# Side-chain requirements of a minibinder against a DUF4242 protein

The minibinder covers a surface of helices and adjoining loops on a DUF4242 domain-containing protein from Actinomycetota, where charged and nonpolar side chains lie close together. All structures and binding outcomes described here come from computational prediction rather than experiment.

Target sequence: MPIFMVEREFADELDLDNETVRLIEEYNLEREIKWLTSFLSADKKKTYCLYEADNVEVLRRHAADLGLPADTIIQVDEFVR

Starting binder, 77 residues: NSPLYRKFRRAVRRAKVSESEKIKHFLMVRKVYRLYGKMPGRKARELERLVDQFAAAVQRGDSRGMKRILRRIFRVL

Here is the predicted structure of the unmutated complex.
Amino acid sequence: MPIFMVEREFADELDLDNETVRLIEEYNLEREIKWLTSFLSADKKKTYCLYEADNVEVLRRHAADLGLPADTIIQVDEFVR
Amino acid sequence: NSPLYRKFRRAVRRAKVSESEKIKHFLMVRKVYRLYGKMPGRKARELERLVDQFAAAVQRGDSRGMKRILRRIFRVL
């Protein structure tokens, strides 16, 4: 499956508790989205998340379902260290 | 599609909470949408009562009440 990087900016600092993380994991599995990893900016207002999904439209519908802000989605591949 | 799902979603939209809490709230609304029609009647009635209590807490601006009730909804689901 292709890998996508999703960049989102939020109005306030993100702090996700364990219950929220579990709900996200359940939701991603239901939508056949593999959550690979996420990075949070130093000011805690931007996320850079990597997913495996069939296509970009799966990820856009995912964001719409959760009321997430407008995002940037770029298809990427793993590269060397 | 159920009246309960719509009531919960409306309450979530009205709540003045952080974006982190909004994410959790919308995920829980979606889980209610998926599970409510499939759960045992006792659980369904408990969930109905909890959603009513949550909506009332939102209306009066009771932040601690909203969190307490939401945790109980989480446990029912």
């Amino acid at each position: 499956m292709p890998i996508f990087m999703v960049e989102r900016e939020f109005a306030d600092e993100l702090d996700l508790d364990n219950e929220t993380v579990r709900l996200i994991e359940e939701y991603n599995l239901e939508r056949e989205i593999k959550w690979l990893t996420s990075f949070l900016s130093a000011d805690k207002k931007k996320t850079y998340c990597l997913y495996e999904a069939d296509n970009v439209e799966v990820l856009r519908r995912h964001a719409a379902d959760l009321g997430l802000p407008a995002d940037t989605i770029i298809q990427v591949d793993e590269f060397v260290r | 599609n159920s009246p309960l799902y719509r009531k919960f979603r409306r309450a979530v939209r009205r709540a003045k909470v952080s974006e982190s809490e909004k994410i959790k709230h919308f995920l829980m609304v979606r889980k209610v949408y998926r599970l409510y029609g499939k759960m045992p009647g006792r659980k369904a009635r408990e969930l109905e009562r909890l959603v009513d209590q949550f909506a009332a807490a939102v209306q009066r601006g009771d932040s601690r009440g909203m969190k307490r009730i939401l945790r109980r909804i989480f446990r029912v689901l």

The binder meets this surface mainly through helix 2, with further contact from helix 4. Substitutions always refer to the binder. Each variant is compared with the parent sequence, the best design so far, and replaces it only by scoring higher.

## The middle of helix 2

F to T at position 26 is predicted to improve binding. Threonine rests against target L66 as phenylalanine does, and binder I23 now reaches target I24, suggesting that the ring is dispensable. This variant becomes the parent sequence.

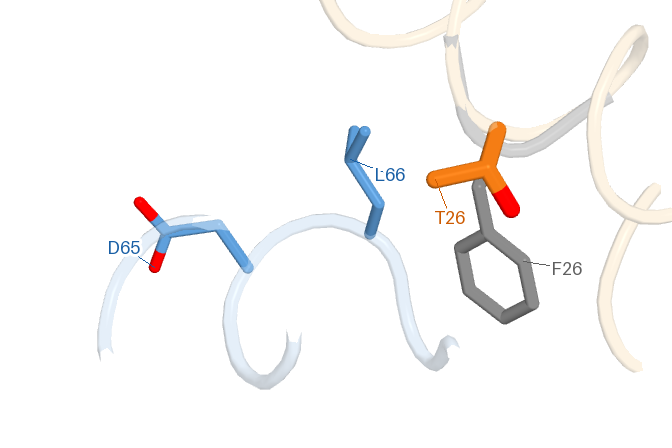
F to T at position 26, with the old side chain gray, the new one orange and target D65 and L66 blue. The close-ups each come from a single predicted structure, whose polar contacts are dashed; a bond that most other predictions lack is treated as absent in the text.

K to D at position 24 is predicted to weaken binding greatly. Lysine forms salt bridges with target D17 and E19, whereas aspartate confronts them with their own charge. A new hydrogen bond to target T20 apparently cannot offset the repulsion.

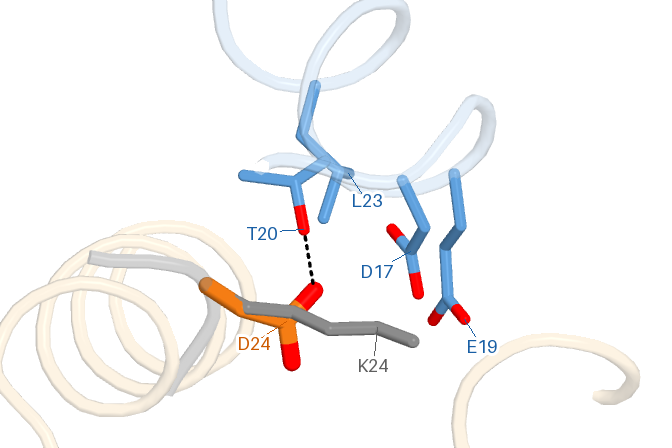
K to D at position 24, with target D17, E19 and T20.

## Helix 4 and the late turns of helix 2

With F to K at position 74, the modelled interface deteriorates sharply. On helix 4, phenylalanine lies against target E19 and L23. Lysine adds a salt bridge to that glutamate but leaves the leucine, so nonpolar packing seems more valuable here than charge pairing.

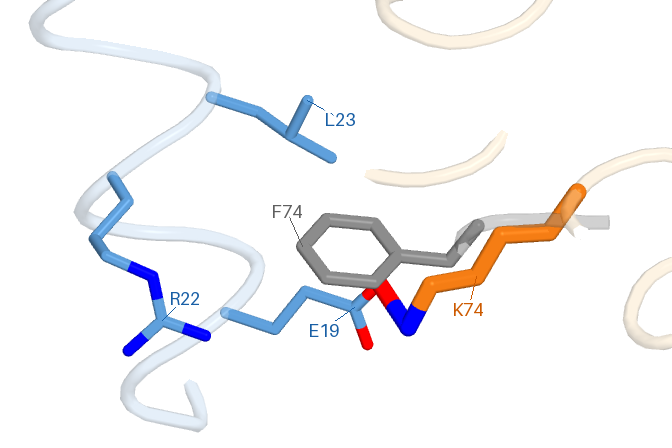
F to K at position 74, beside target E19, R22 and L23.

Combining R to H at position 34 with F to Q at position 74 scores far below the parent sequence. Histidine, late in helix 2, gives up the salt bridge to target E30, while glutamine and binder M28 lose touch with target L23. Either substitution could be responsible.

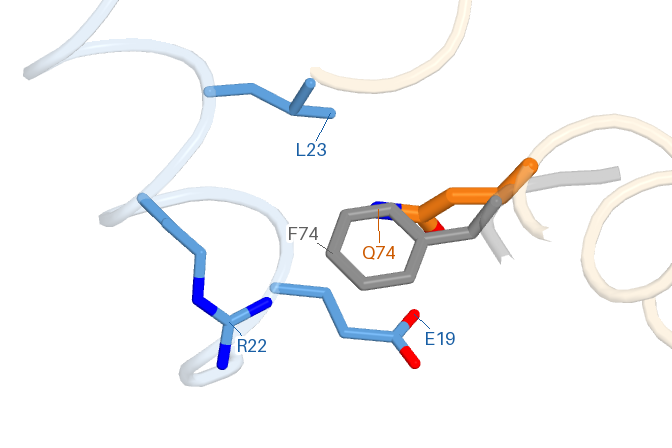
F to Q at position 74, with target E19, R22 and L23.

## The target's loops and neighbouring helix

E to K at position 19 with S to N at position 20 is predicted to impair binding. Early in helix 2, glutamate contacts target F10, A11 and D12; lysine trades these for a hydrogen bond to the backbone of target G67. Asparagine keeps serine's bond to the target D15 backbone and adds contacts, which hints that lysine is the costlier change.

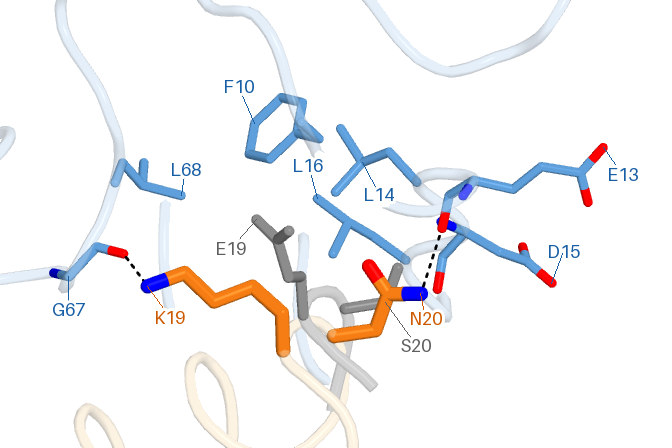
E to K at position 19 and S to N at position 20, near target F10, D15 and G67.

Pairing E to K at position 19 with K to E at position 31 is predicted to impair binding severely. The new lysine only grazes target F10 and L68. Further along the helix, a salt bridge to target E26 becomes a meeting of negative charges, probably compounding the loss.

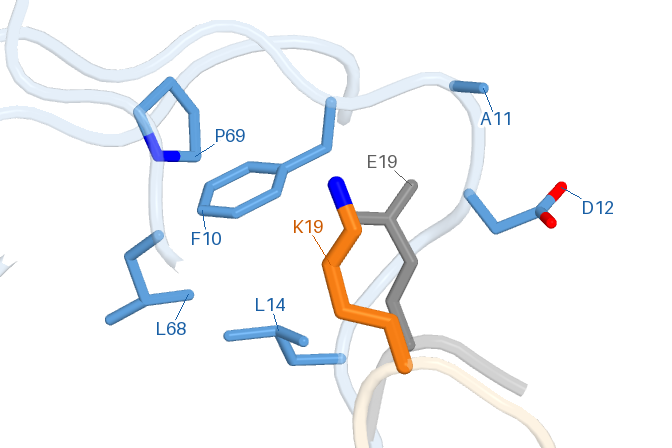
E to K at position 19, with target F10, A11, D12 and L68.

The modelled interface deteriorates greatly with S to V at position 20 and F to N at position 74. Valine touches target L14 but has no hydroxyl to bond with the D15 backbone, and asparagine hardly reaches target L23. The two effects cannot be separated.

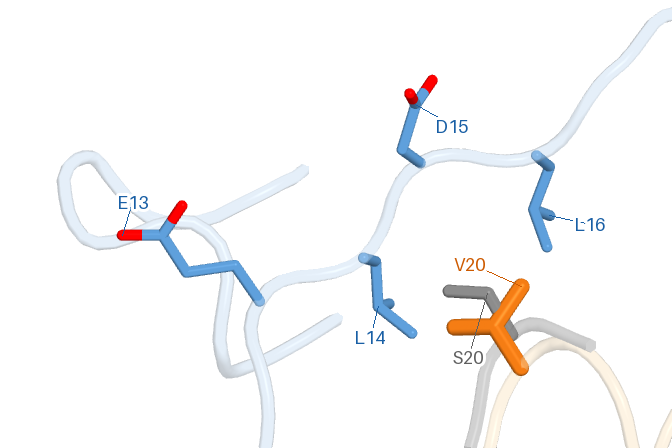
S to V at position 20, beside target L14 and D15.

## Along helix 2 and its flank

R to H at position 30 with Y to D at position 33 is predicted to strengthen binding. Histidine stays against target Y27, gains a hydrogen bond to the target D65 backbone and may relieve arginine's repulsion from target R31. Position 33 makes no lasting target contact with either residue, though an indirect contribution remains possible. Both substitutions enter the parent sequence.

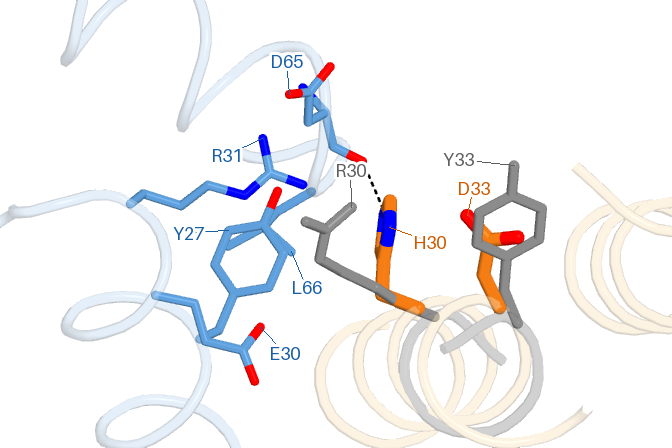
R to H at position 30 and Y to D at position 33, with target Y27, R31 and D65.

R to N at position 34 with F to Y at position 74 scores below the parent sequence. Short, neutral asparagine cannot maintain the salt bridge to target E30. Tyrosine, although aromatic, merely brushes target E19 and L23, where phenylalanine sits closely.

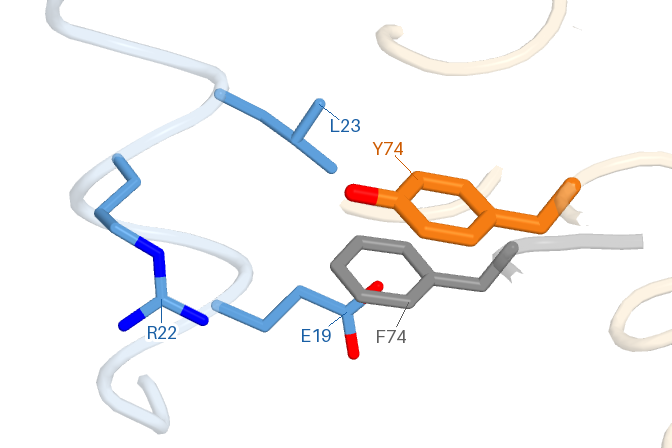
F to Y at position 74, near target E19, R22 and L23.

S to K at position 20 with T to I at position 26 is predicted to weaken binding. Lysine exchanges the hydrogen bond to the target D15 backbone for a salt bridge with its side chain, while isoleucine preserves contact with target L66. The backbone bond may be worth more, but neither substitution is tested alone.

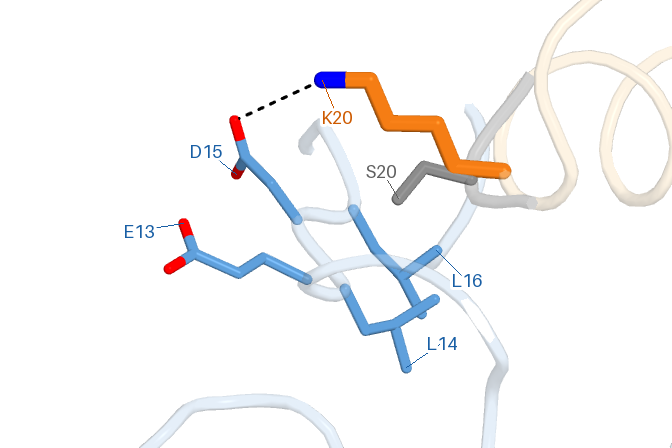
S to K at position 20, with target L14 and D15.

The modelled interface improves with K to R at position 22 and M to L at position 28. Leucine settles against target L23, which methionine scarcely reaches, while position 22 remains without steady target contact. Closer nonpolar packing is a plausible but unproven cause, and both substitutions are carried forward.

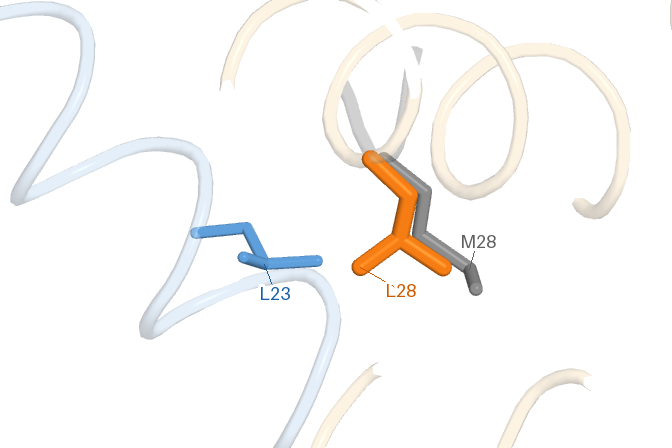
M to L at position 28, beside target L23.

H to W at position 30 with F to N at position 74 scores far below the parent sequence. Tryptophan spreads over target E26, Y27 and E30 but forfeits the bond to the D65 backbone. Asparagine loses phenylalanine's hold on target E19, R22 and L23, and binder K24 parts from target E19. These losses appear to outweigh the broader ring contact.

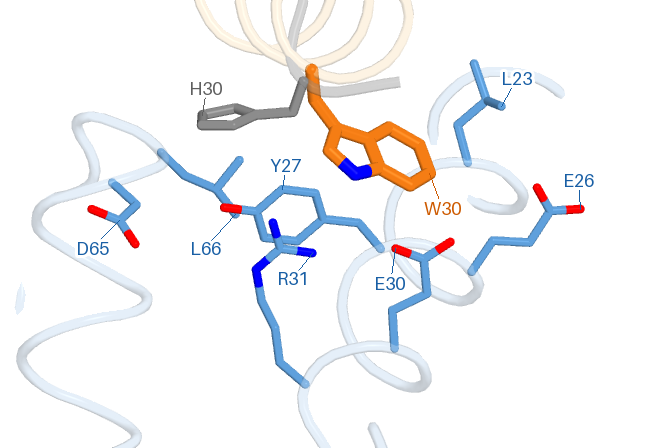
H to W at position 30, with target E26, Y27, E30 and D65.

## The two ends of helix 2 and the surface between

S to W at position 20 is predicted to impair binding. Tryptophan covers target F10, L14, D15 and L16 and bonds to the backbone of target E13 instead of D15. Binder K24 also loses its packing against target E19, so the bulky ring may disturb the fit nearby.

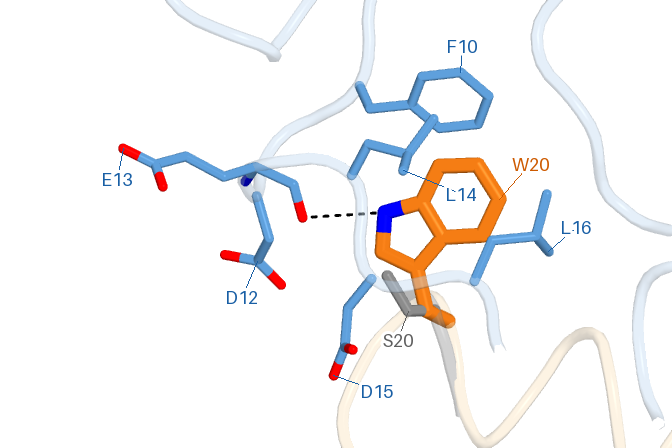
S to W at position 20, among target F10, E13, L14, D15 and L16.

With E to W at position 19 and R to Y at position 34, the modelled interface deteriorates. Tryptophan reaches target G67 and P69 but lacks glutamate's hydrogen bond to the target A11 backbone. Tyrosine loses the salt bridge to target E30, so both ends of the helix give up a polar attachment.

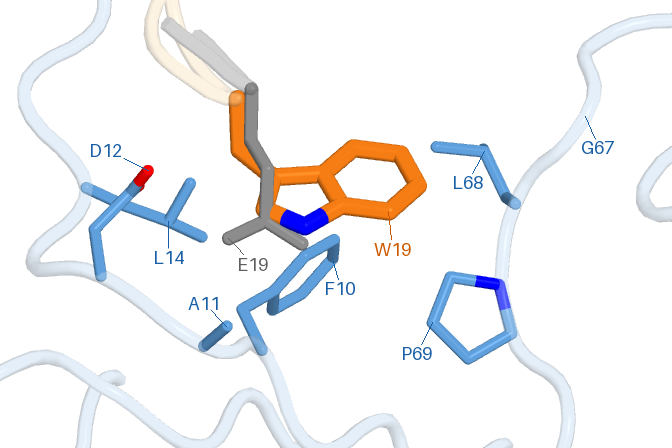
E to W at position 19, with target F10, A11, G67 and P69.

K to T at position 24 with R to E at position 34 is predicted to weaken binding sharply. Threonine bonds to target T20 but cannot replace the salt bridges to target D17 and E19. Glutamate faces target E30 with like charge, so lost charge complementarity at both sites is the likely cause.

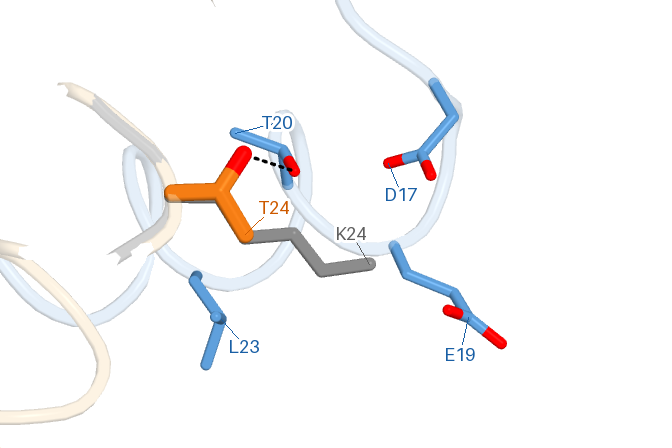
K to T at position 24, near target D17, E19 and T20.

L to R at position 27 scores far below the parent sequence. Both side chains lie among target L23, I24, Y27 and L66, while binder I23 shifts from target L68 to I24. The contacts alone explain little; the probable cost is burying a charge in a nonpolar patch.

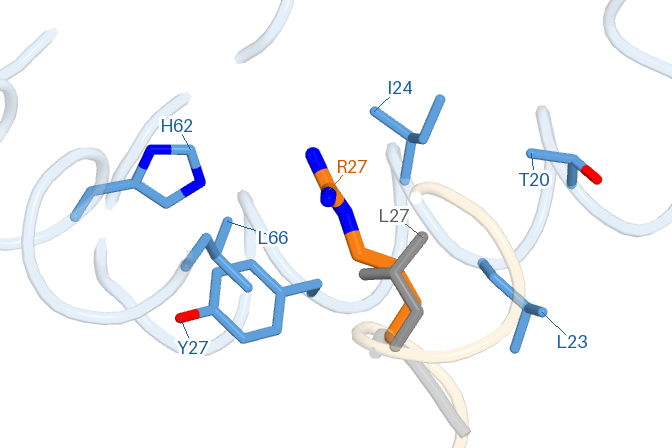
L to R at position 27, among target L23, I24, Y27 and L66.

D to Y at position 33 with F to L at position 74 is predicted to impair binding. The restored tyrosine, like aspartate, has no stable target partner. Leucine keeps contact with target E19 but loses R22 and L23, suggesting that hydrophobicity without the ring's reach is insufficient.

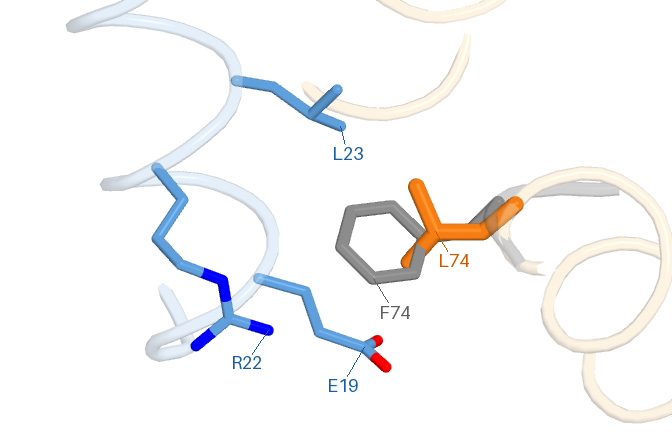
F to L at position 74, with target E19, R22 and L23.

S to Y at position 20 is predicted to weaken binding greatly. Tyrosine leans on target L14 and D15 without serine's bond to the backbone. Binder K24 loses packing against target E19, and binder H30 its bond to target D65, which suggests a disturbance extending along the helix.

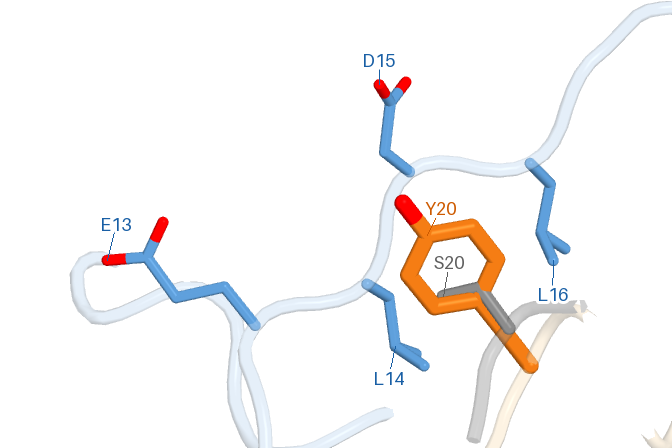
S to Y at position 20, beside target L14 and D15.

## The interface as a whole

The best design scores far above the start and has a confidently predicted interface. It carries K to R at position 22, F to T at position 26, M to L at position 28, R to H at position 30 and Y to D at position 33.

Final binder: NSPLYRKFRRAVRRAKVSESERIKHTLLVHKVDRLYGKMPGRKARELERLVDQFAAAVQRGDSRGMKRILRRIFRVL

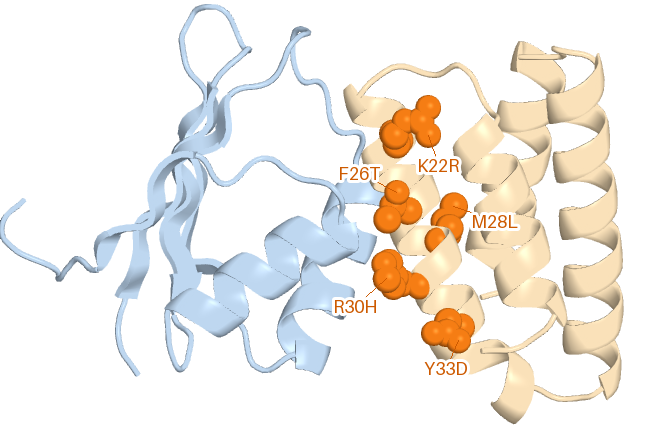
The final complex, with the target pale blue, the binder pale orange and side chains that differ from the start as orange spheres.

The predictions favor a nonpolar centre, with binder L27 among target L23, I24, Y27 and L66, and binder F74 against target L23. Around it they favor positive side chains: binder K24 opposite target D17 and E19, binder K31 opposite target E26, and binder R34 opposite target E30. At the loop, they favor binder E19 and a small S20, both hydrogen bonded to the target backbone. Binder T26, L28 and H30 complete the preferred face, although the evidence for positions 19, 28, 30, 31 and 34 comes only from paired substitutions.

The predictions disfavor acids facing the target's acidic helix, positive charge at position 27 or 74, and bulky rings at position 20. Every variant that replaces binder S20 or F74 scores lower, even when it gains a salt bridge.